The binder covered a surface of an Rrf2 family transcriptional regulator made of a long loop and the helices on either side, where exposed nonpolar side chains lay among charged ones. All structures and binding effects described here were computed, not observed.

Target sequence: MKLTSYTNFALRSLQLAALKSPELIRVDDVVRVHGLARPHIVKIVHELGVAGYVVTQRGRNGGFRLGKPAKEIVIGDVVRLTEGPLDLVECFNPEKNTCPLIGICKLSRALQKATRAFMDVLDDLTLADIAANRDDLLARIAPLEEGIVAPMRNAR

Starting binder: SEERFYELMNKYEREFREILEKEVKSKKIRERLLPAFSSFNMQMWIHRGSSVIFDHLAKRMAKLFKELGVSKAVLDDFLNLVKKVVEEQ

Predicted structure:
């Protein structure tokens, strides 16, 4: 099972917003801390805003912050938003499935159960859970926020 | 339960088959759409009836039905039967 870069960037943006909550953070803060591609973060923040996970503020002093408490942001719900239905195999894709064995295939049933178990783990996690060690996380990102990432930035 | 899910899916698959035979003359299109019903329901079970997943898949099915020339009324029947599988578990 492989989550897309889009989903990874969404989760990392939310994680930083949770660590800095209730303060506004900027797209550049996410880029600096995680070394991620800036244009993708701009798009992701917009979509998270439409879904209510963040609130954006326009202008020179703008940015984004959590749009609801971190304990109310379920990780599985974020993954569903950004990944969609997890078309792991063709059997699970209604648009593409032509398999005549659907519904009785023991392999597809096993993969279905495995995929549900994957989502069950994420459904038991909130953004608050993954940000619970806030002080340790902040200590680890402080050098990156101070520009140490810039000499190591080779993401051209 | 998993067994209950498959009982319901098979029950409503038969109902959808009857709708397709009545409303869609092309055998090729009916054979294309019947497995889609099962795949949609398998996703709904994976995601424990998530409305976000339902809405996502419903939009994709609407596009597919339009491309195949299948009426909105048949799409609505499809989606209502999916909801029954979810709700009656």
């Amino acid at each position: 099972m492989k989550l897309t870069s889009y989903t990874n960037f969404a989760l990392r943006s939310l994680q930083l917003a949770a660590l800095k909550s209730p303060e506004l953070i900027r797209v550049d803060d996410v880029v600096r801390v995680h070394g991620l591609a800036r244009p993708h973060i701009v798009k992701i923040v917009h979509e998270l805003g439409v879904a209510g996970y963040v609130v954006t503020q326009r202008g020179r002093n703008g940015g984004f912050r959590l749009g609801k408490p971190a304990k109310e942001i379920v990780i599985g719900d974020v993954v569903r938003l950004t990944e969609g239905p997890l078309d792991l195999v063709e059997c699970f894709n209604p648009e593409k499935n032509t398999c005549p064995l659907i519904g009785i295939c023991k392999l597809s049933r096993a993969l279905q159960k495995a995929t549900r178990a994957f989502m069950d783990v994420l459904d038991d996690l909130t953004l608050a859970d993954i940000a619970a060690n806030r002080d340790d996380l902040l200590a680890r990102i402080a050098p990156l926020e101070e520009g140490i990432v810039a000499p190591m930035r080779n993401a051209r | 339960s998993e067994e209950r899910f498959y009982e319901l899916m098979n029950k409503y698959e038969r109902e959808f088959r009857e709708i397709l035979e009545k409303e869609v003359k092309s055998k090729k299109i009916r054979e294309r759409l019947l497995p889609a019903f099962s795949s949609f329901n398998m996703q709904m079970w994976i995601h424990r009836g998530s409305s976000v997943i339902f809405d996502h898949l419903a939009k994709r099915m609407a596009k597919l039905f339009k491309e195949l020339g299948v009426s909105k009324a048949v799409l609505d029947d499809f989606l209502n039967l999916v909801k029954k599988v979810v709700e009656e578990q």

Each design added swaps to the baseline, the best binder so far, which at first was the starting sequence. Swapped residues always belong to the binder.

The first design was E2→T + I46→L + R60→Q. E2 had touched target K113, I46 had rested against target F92, Q112 and T115, and R60 had formed salt bridges with target D87 and E95. The design was predicted to reduce affinity greatly. L46 kept the old partners and added target R116, but T2 made no lasting contact and Q60 only grazed the loop. No single swap could be blamed.

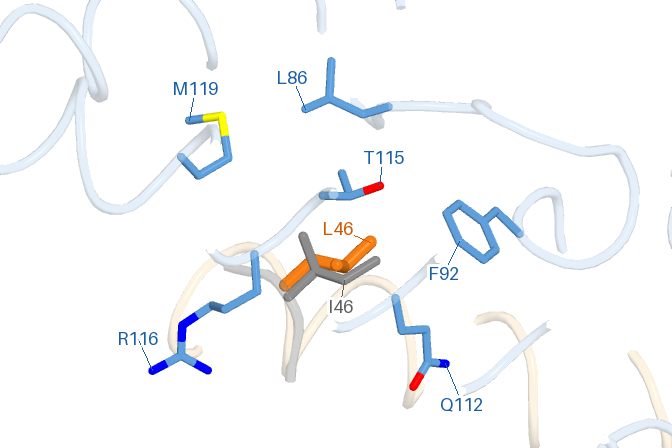
I46→L beside target F92, Q112 and T115, with the old side chain gray, the new one orange and target residues blue. Only one of the repeated predictions is pictured each time, with dashes for its possible hydrogen bonds; the description keeps to bonds found in a majority of the models.

Next came R48→D + I53→Y. R48 had paired with target D120 while lying near the like-charged R116, and I53 had covered target R80, G84 and P85. What we saw in the model was much looser binding. D48 traded the D120 salt bridge for one with R116. Y53 left P85, as did binder H56 and L57, suggesting that the ring displaced the third helix.

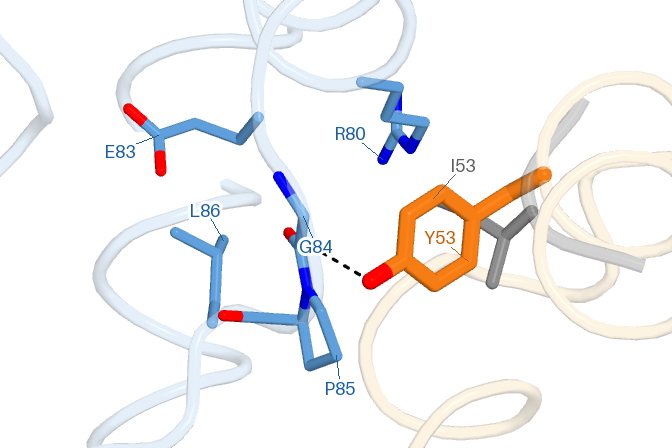
I53→Y with target R80, G84 and P85.

In I46→L + R48→K + M61→F, the first two positions started as before, and M61 had lain against target P94 and E95. The predicted change in binding was a decrease. K48 paired with target D120 and D123, and F61 kept methionine's partners, but L46 lost F92 and Q112. Leucine branches farther from the backbone than isoleucine and may have fitted less well.

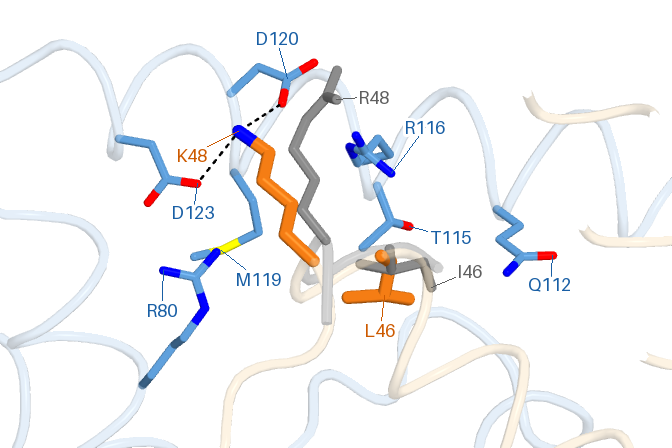
I46→L + R48→K near target T115, R116, D120 and D123.

M9→H + S39→L replaced a methionine that had brushed target G103 and a serine that had hydrogen-bonded to target N97 and the C91 backbone. Against the baseline, its computed binding was judged worse. H9 had no lasting partner. L39 touched target C91, P94, N97 and I102, but lacked the hydroxyl for those hydrogen bonds, a plausible cost.

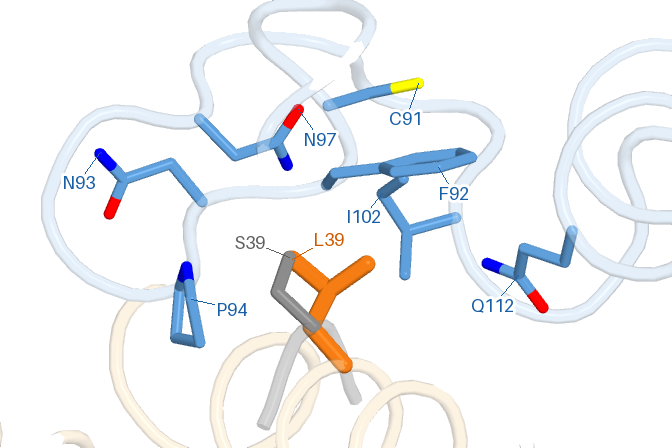
S39→L among target C91, P94, N97 and I102.

S39→A + I53→E + H56→L revisited that serine and changed two residues that had touched target P85. Predicted binding came out weaker than the baseline's. A39 stayed against target F92 and P94 without hydrogen bonds, while E53 and L56 contacted only target R80. Losing either the serine's bonds or the cover over P85 could have been responsible.

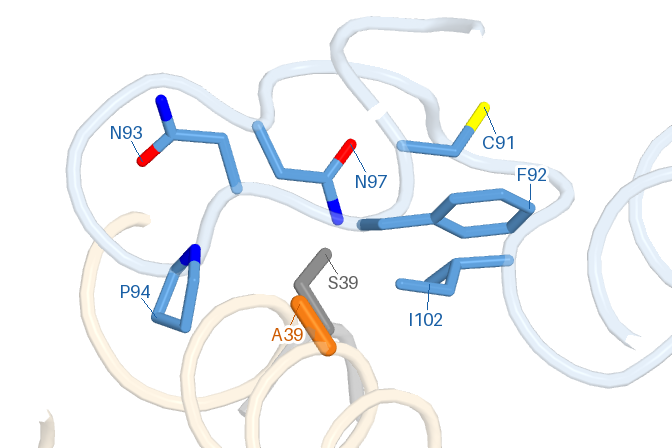
S39→A beside target C91, F92, P94 and N97.

In F40→N + V52→L, the phenylalanine had only grazed target P94, and the valine had leaned on target R80. The design was predicted to lower affinity sharply, though it could not be placed reliably on the target, so its contacts explained nothing. Perhaps F40 had supported the binder's own fold.

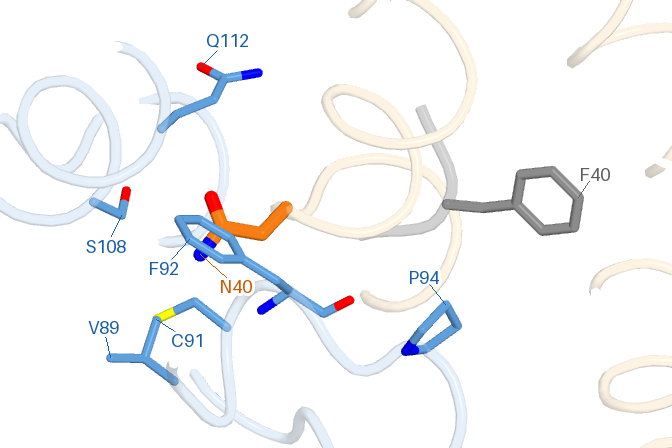
F40→N near target F92 and P94, with the variant laid onto the baseline's pose.

K25→S + R60→Q paired a loop lysine that had no steady target partner with the arginine bridging target D87 and E95. The model showed about the same binding, and the baseline stayed. S25 also made no lasting contact, and Q60 merely brushed target N93, P94 and E95. The arginine's salt bridges thus seemed dispensable, which pointed to E2→T or I46→L for the first design's loss.

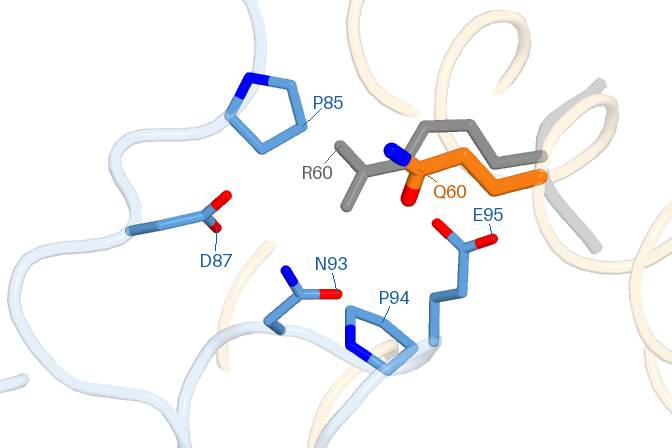
R60→Q near target D87, N93 and E95.

R32→K + P35→R + S38→I lay along the second helix. R32 had hydrogen-bonded to the target's E95 backbone, P35 had skimmed target N97 and I102, and S38 had touched I102. The predicted change in binding was an increase, and this design became the baseline. K32 kept the backbone bond, R35 bonded to the N97 backbone and lay across target T98 and I102, and I38 offered I102 a larger nonpolar surface. Fuller coverage of this loop probably helped, as may removing a helical proline, but the swaps shared the credit.

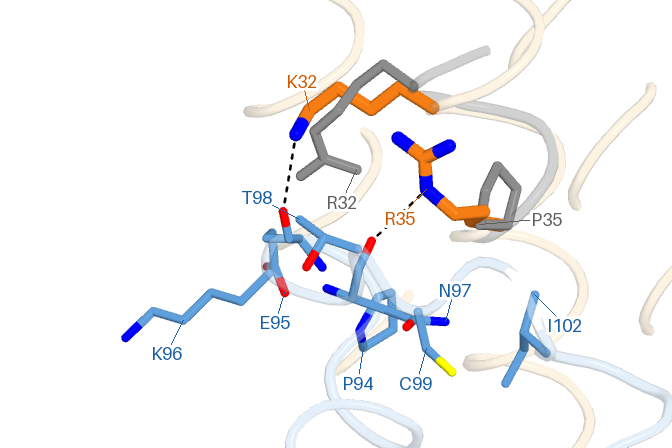
P35→R + R32→K beside target E95, N97, T98 and I102.

Y6→W + L57→F enlarged two side chains. Y6 had touched target R109 and hydrogen-bonded to Q112, and L57 had rested on target P85 and P94. Computed binding was judged worse than the new baseline's. W6 reached target G103 but lost the Q112 bond. F57 kept both prolines, yet nearby binder V52 and I53 lost contacts, hinting at crowding.

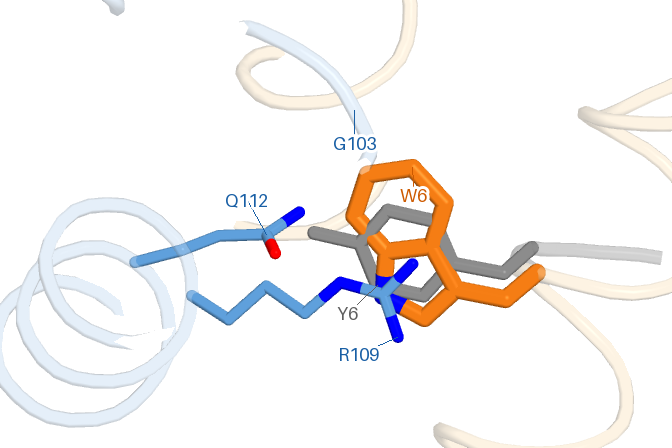
Y6→W with target G103, R109 and Q112.

In A36→I + F40→E + Q43→T, the first two residues had sat by target P94, and Q43 had hydrogen-bonded to target D87 and the backbones of L86 and F92. Modelled binding came out weaker. I36 still touched P94 and E40 hardly met the target, while T43 retained only target P85. Threonine was probably too short to replace glutamine's network, and backbone bonds from binder K32, R35 and S39 vanished too.

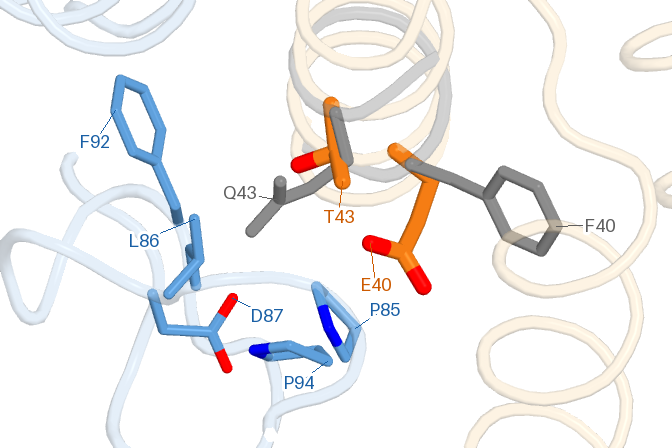
Q43→T + F40→E near target P85, D87, F92 and P94.

R35→K + R60→L replaced the arginine bonded to the target's N97 backbone and the one now paired only with target E95. The design was predicted to reduce affinity. K35 bonded to the target's T98 backbone instead, and L60 scarcely reached E95. Since glutamine had been tolerated at 60, the cost may have come from lysine at 35 or from a nonpolar leucine beside an acid.

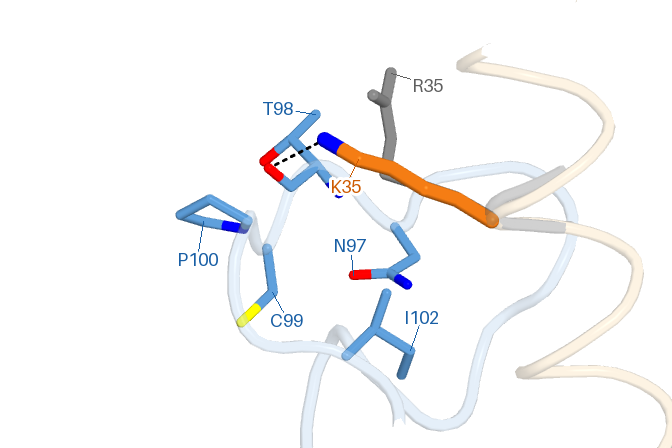
R35→K beside target N97, T98 and I102.

H47→F + I53→L changed two neighbors of target R80. H47 had hydrogen-bonded to it and touched target L86 and M119, while I53 had spanned R80, G84 and P85. The model gave far looser binding. F47 kept those neighbors and bonded to R80 through its backbone, but its ring could not accept a hydrogen bond as histidine's can. L53 and binder V52 both lost R80, so a poorer fit around that arginine was a likely cause.

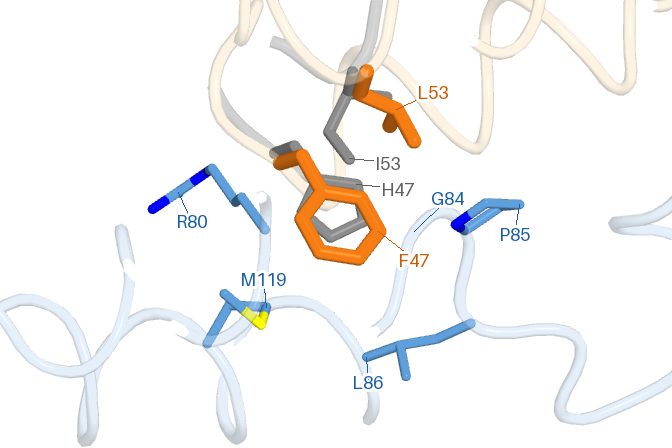
H47→F + I53→L around target R80, P85, L86 and M119.

E2→D + F5→Y altered the first helix, where E2 had paired with target K113 and F5 had brushed target Q112. Predicted binding increased, and the design became the baseline. D2 formed salt bridges with both target R109 and K113. Y5 lay against R109 and hydrogen-bonded to Q112, a bond that binder Y6 gave up. An acid and a polar ring apparently suited this basic stretch, though neither swap was tested alone.

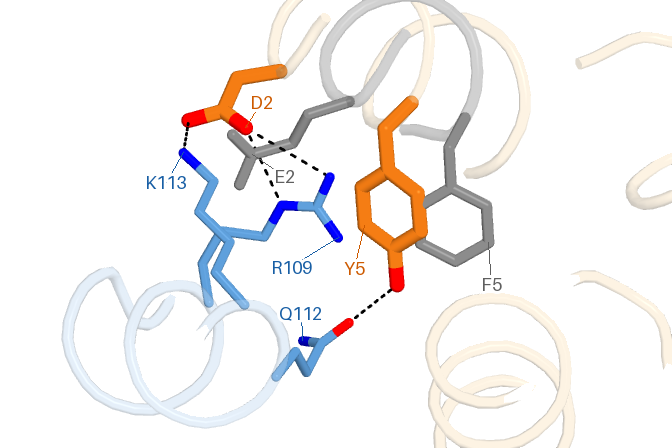
E2→D + F5→Y facing target R109, Q112 and K113.

D2→E + A36→S + S39→A changed that aspartate, the alanine against target P94, and the serine bonded to target C91 and N97. Its computed binding was judged worse. S36 gained a bond to the P94 backbone, but E2 paired only with target K113 and A39 lost the serine's bonds. Every replacement of S39 had accompanied a predicted loss, suggesting that its hydroxyl mattered.

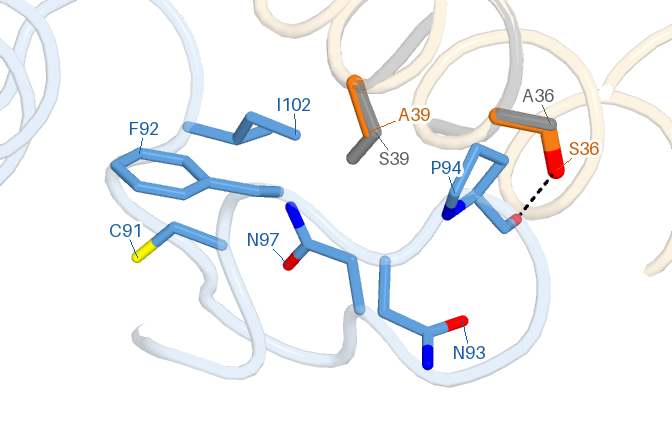
S39→A + A36→S near target C91, P94 and N97.

In Y5→L + I46→M, the tyrosine had engaged target R109 and Q112, and the isoleucine target F92, Q112 and T115. Predicted binding came out weaker than the baseline's. M46 kept the same partners, whereas L5 only grazed Q112, although binder Y6 regained its bond there. Losing the ring against R109 was a plausible cause, as was methionine's greater flexibility.

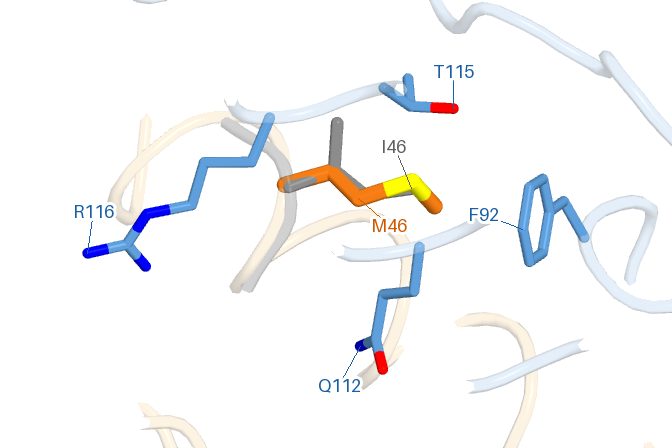
I46→M among target F92, Q112 and T115.

S1→E + I53→W changed a terminal serine with no steady partner and the isoleucine over target R80, G84 and P85. The design was predicted to reduce affinity greatly. E1 gained a salt bridge with target R109, but W53 touched only target L86, and binder Q43 and H56 lost P85. The bulky ring probably forced the binder to shift.

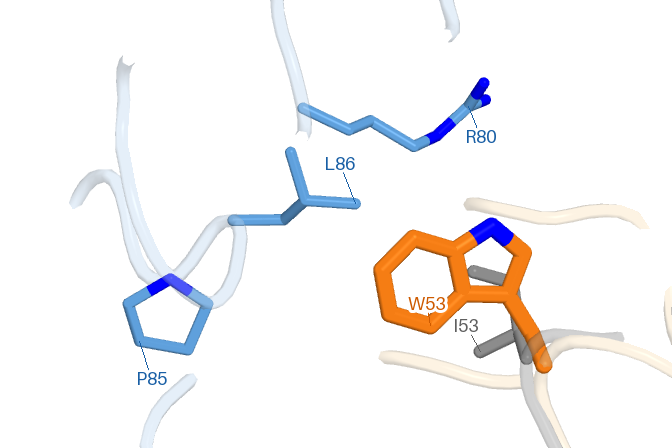
I53→W near target R80, P85 and L86, with the baseline laid onto the variant's pose.

The best design overall carried E2→D + F5→Y + R32→K + P35→R + S38→I. It was predicted to bind far better than the start, and its modelled interface was well defined.

Final binder: SDERYYELMNKYEREFREILEKEVKSKKIREKLLRAFISFNMQMWIHRGSSVIFDHLAKRMAKLFKELGVSKAVLDDFLNLVKKVVEEQ

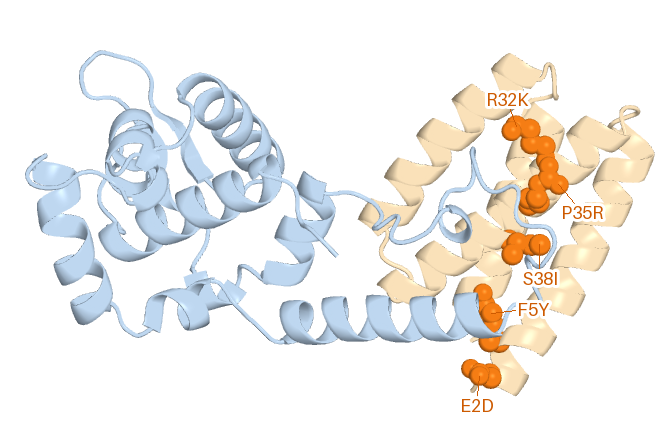
The final complex, with the target pale blue, the binder pale orange and side chains that differ from the start as orange spheres.

Since swaps always came in groups, the preferences at single positions remained inferences. At the center, the predictions favored isoleucine at binder 46 against target F92, with M42 and W45 beside it along the target's helix. Around this core they favored polar side chains of the right reach: serine at 39 and glutamine at 43 for the target's loop backbone, and histidine at 47 for target R80. At the edges, they favored aspartate at 2 and tyrosine at 5 for target R109, Q112 and K113, and arginine at 35 with isoleucine at 38 over target I102. Isoleucine at 53 suited target G84 and P85, and every design replacing it fared worse.

The predictions argued against large rings at 53, leucine at 46, and removing the hydrogen-bonding groups at 39, 43 and 47. New salt bridges at the rim did not rescue designs that disturbed these positions.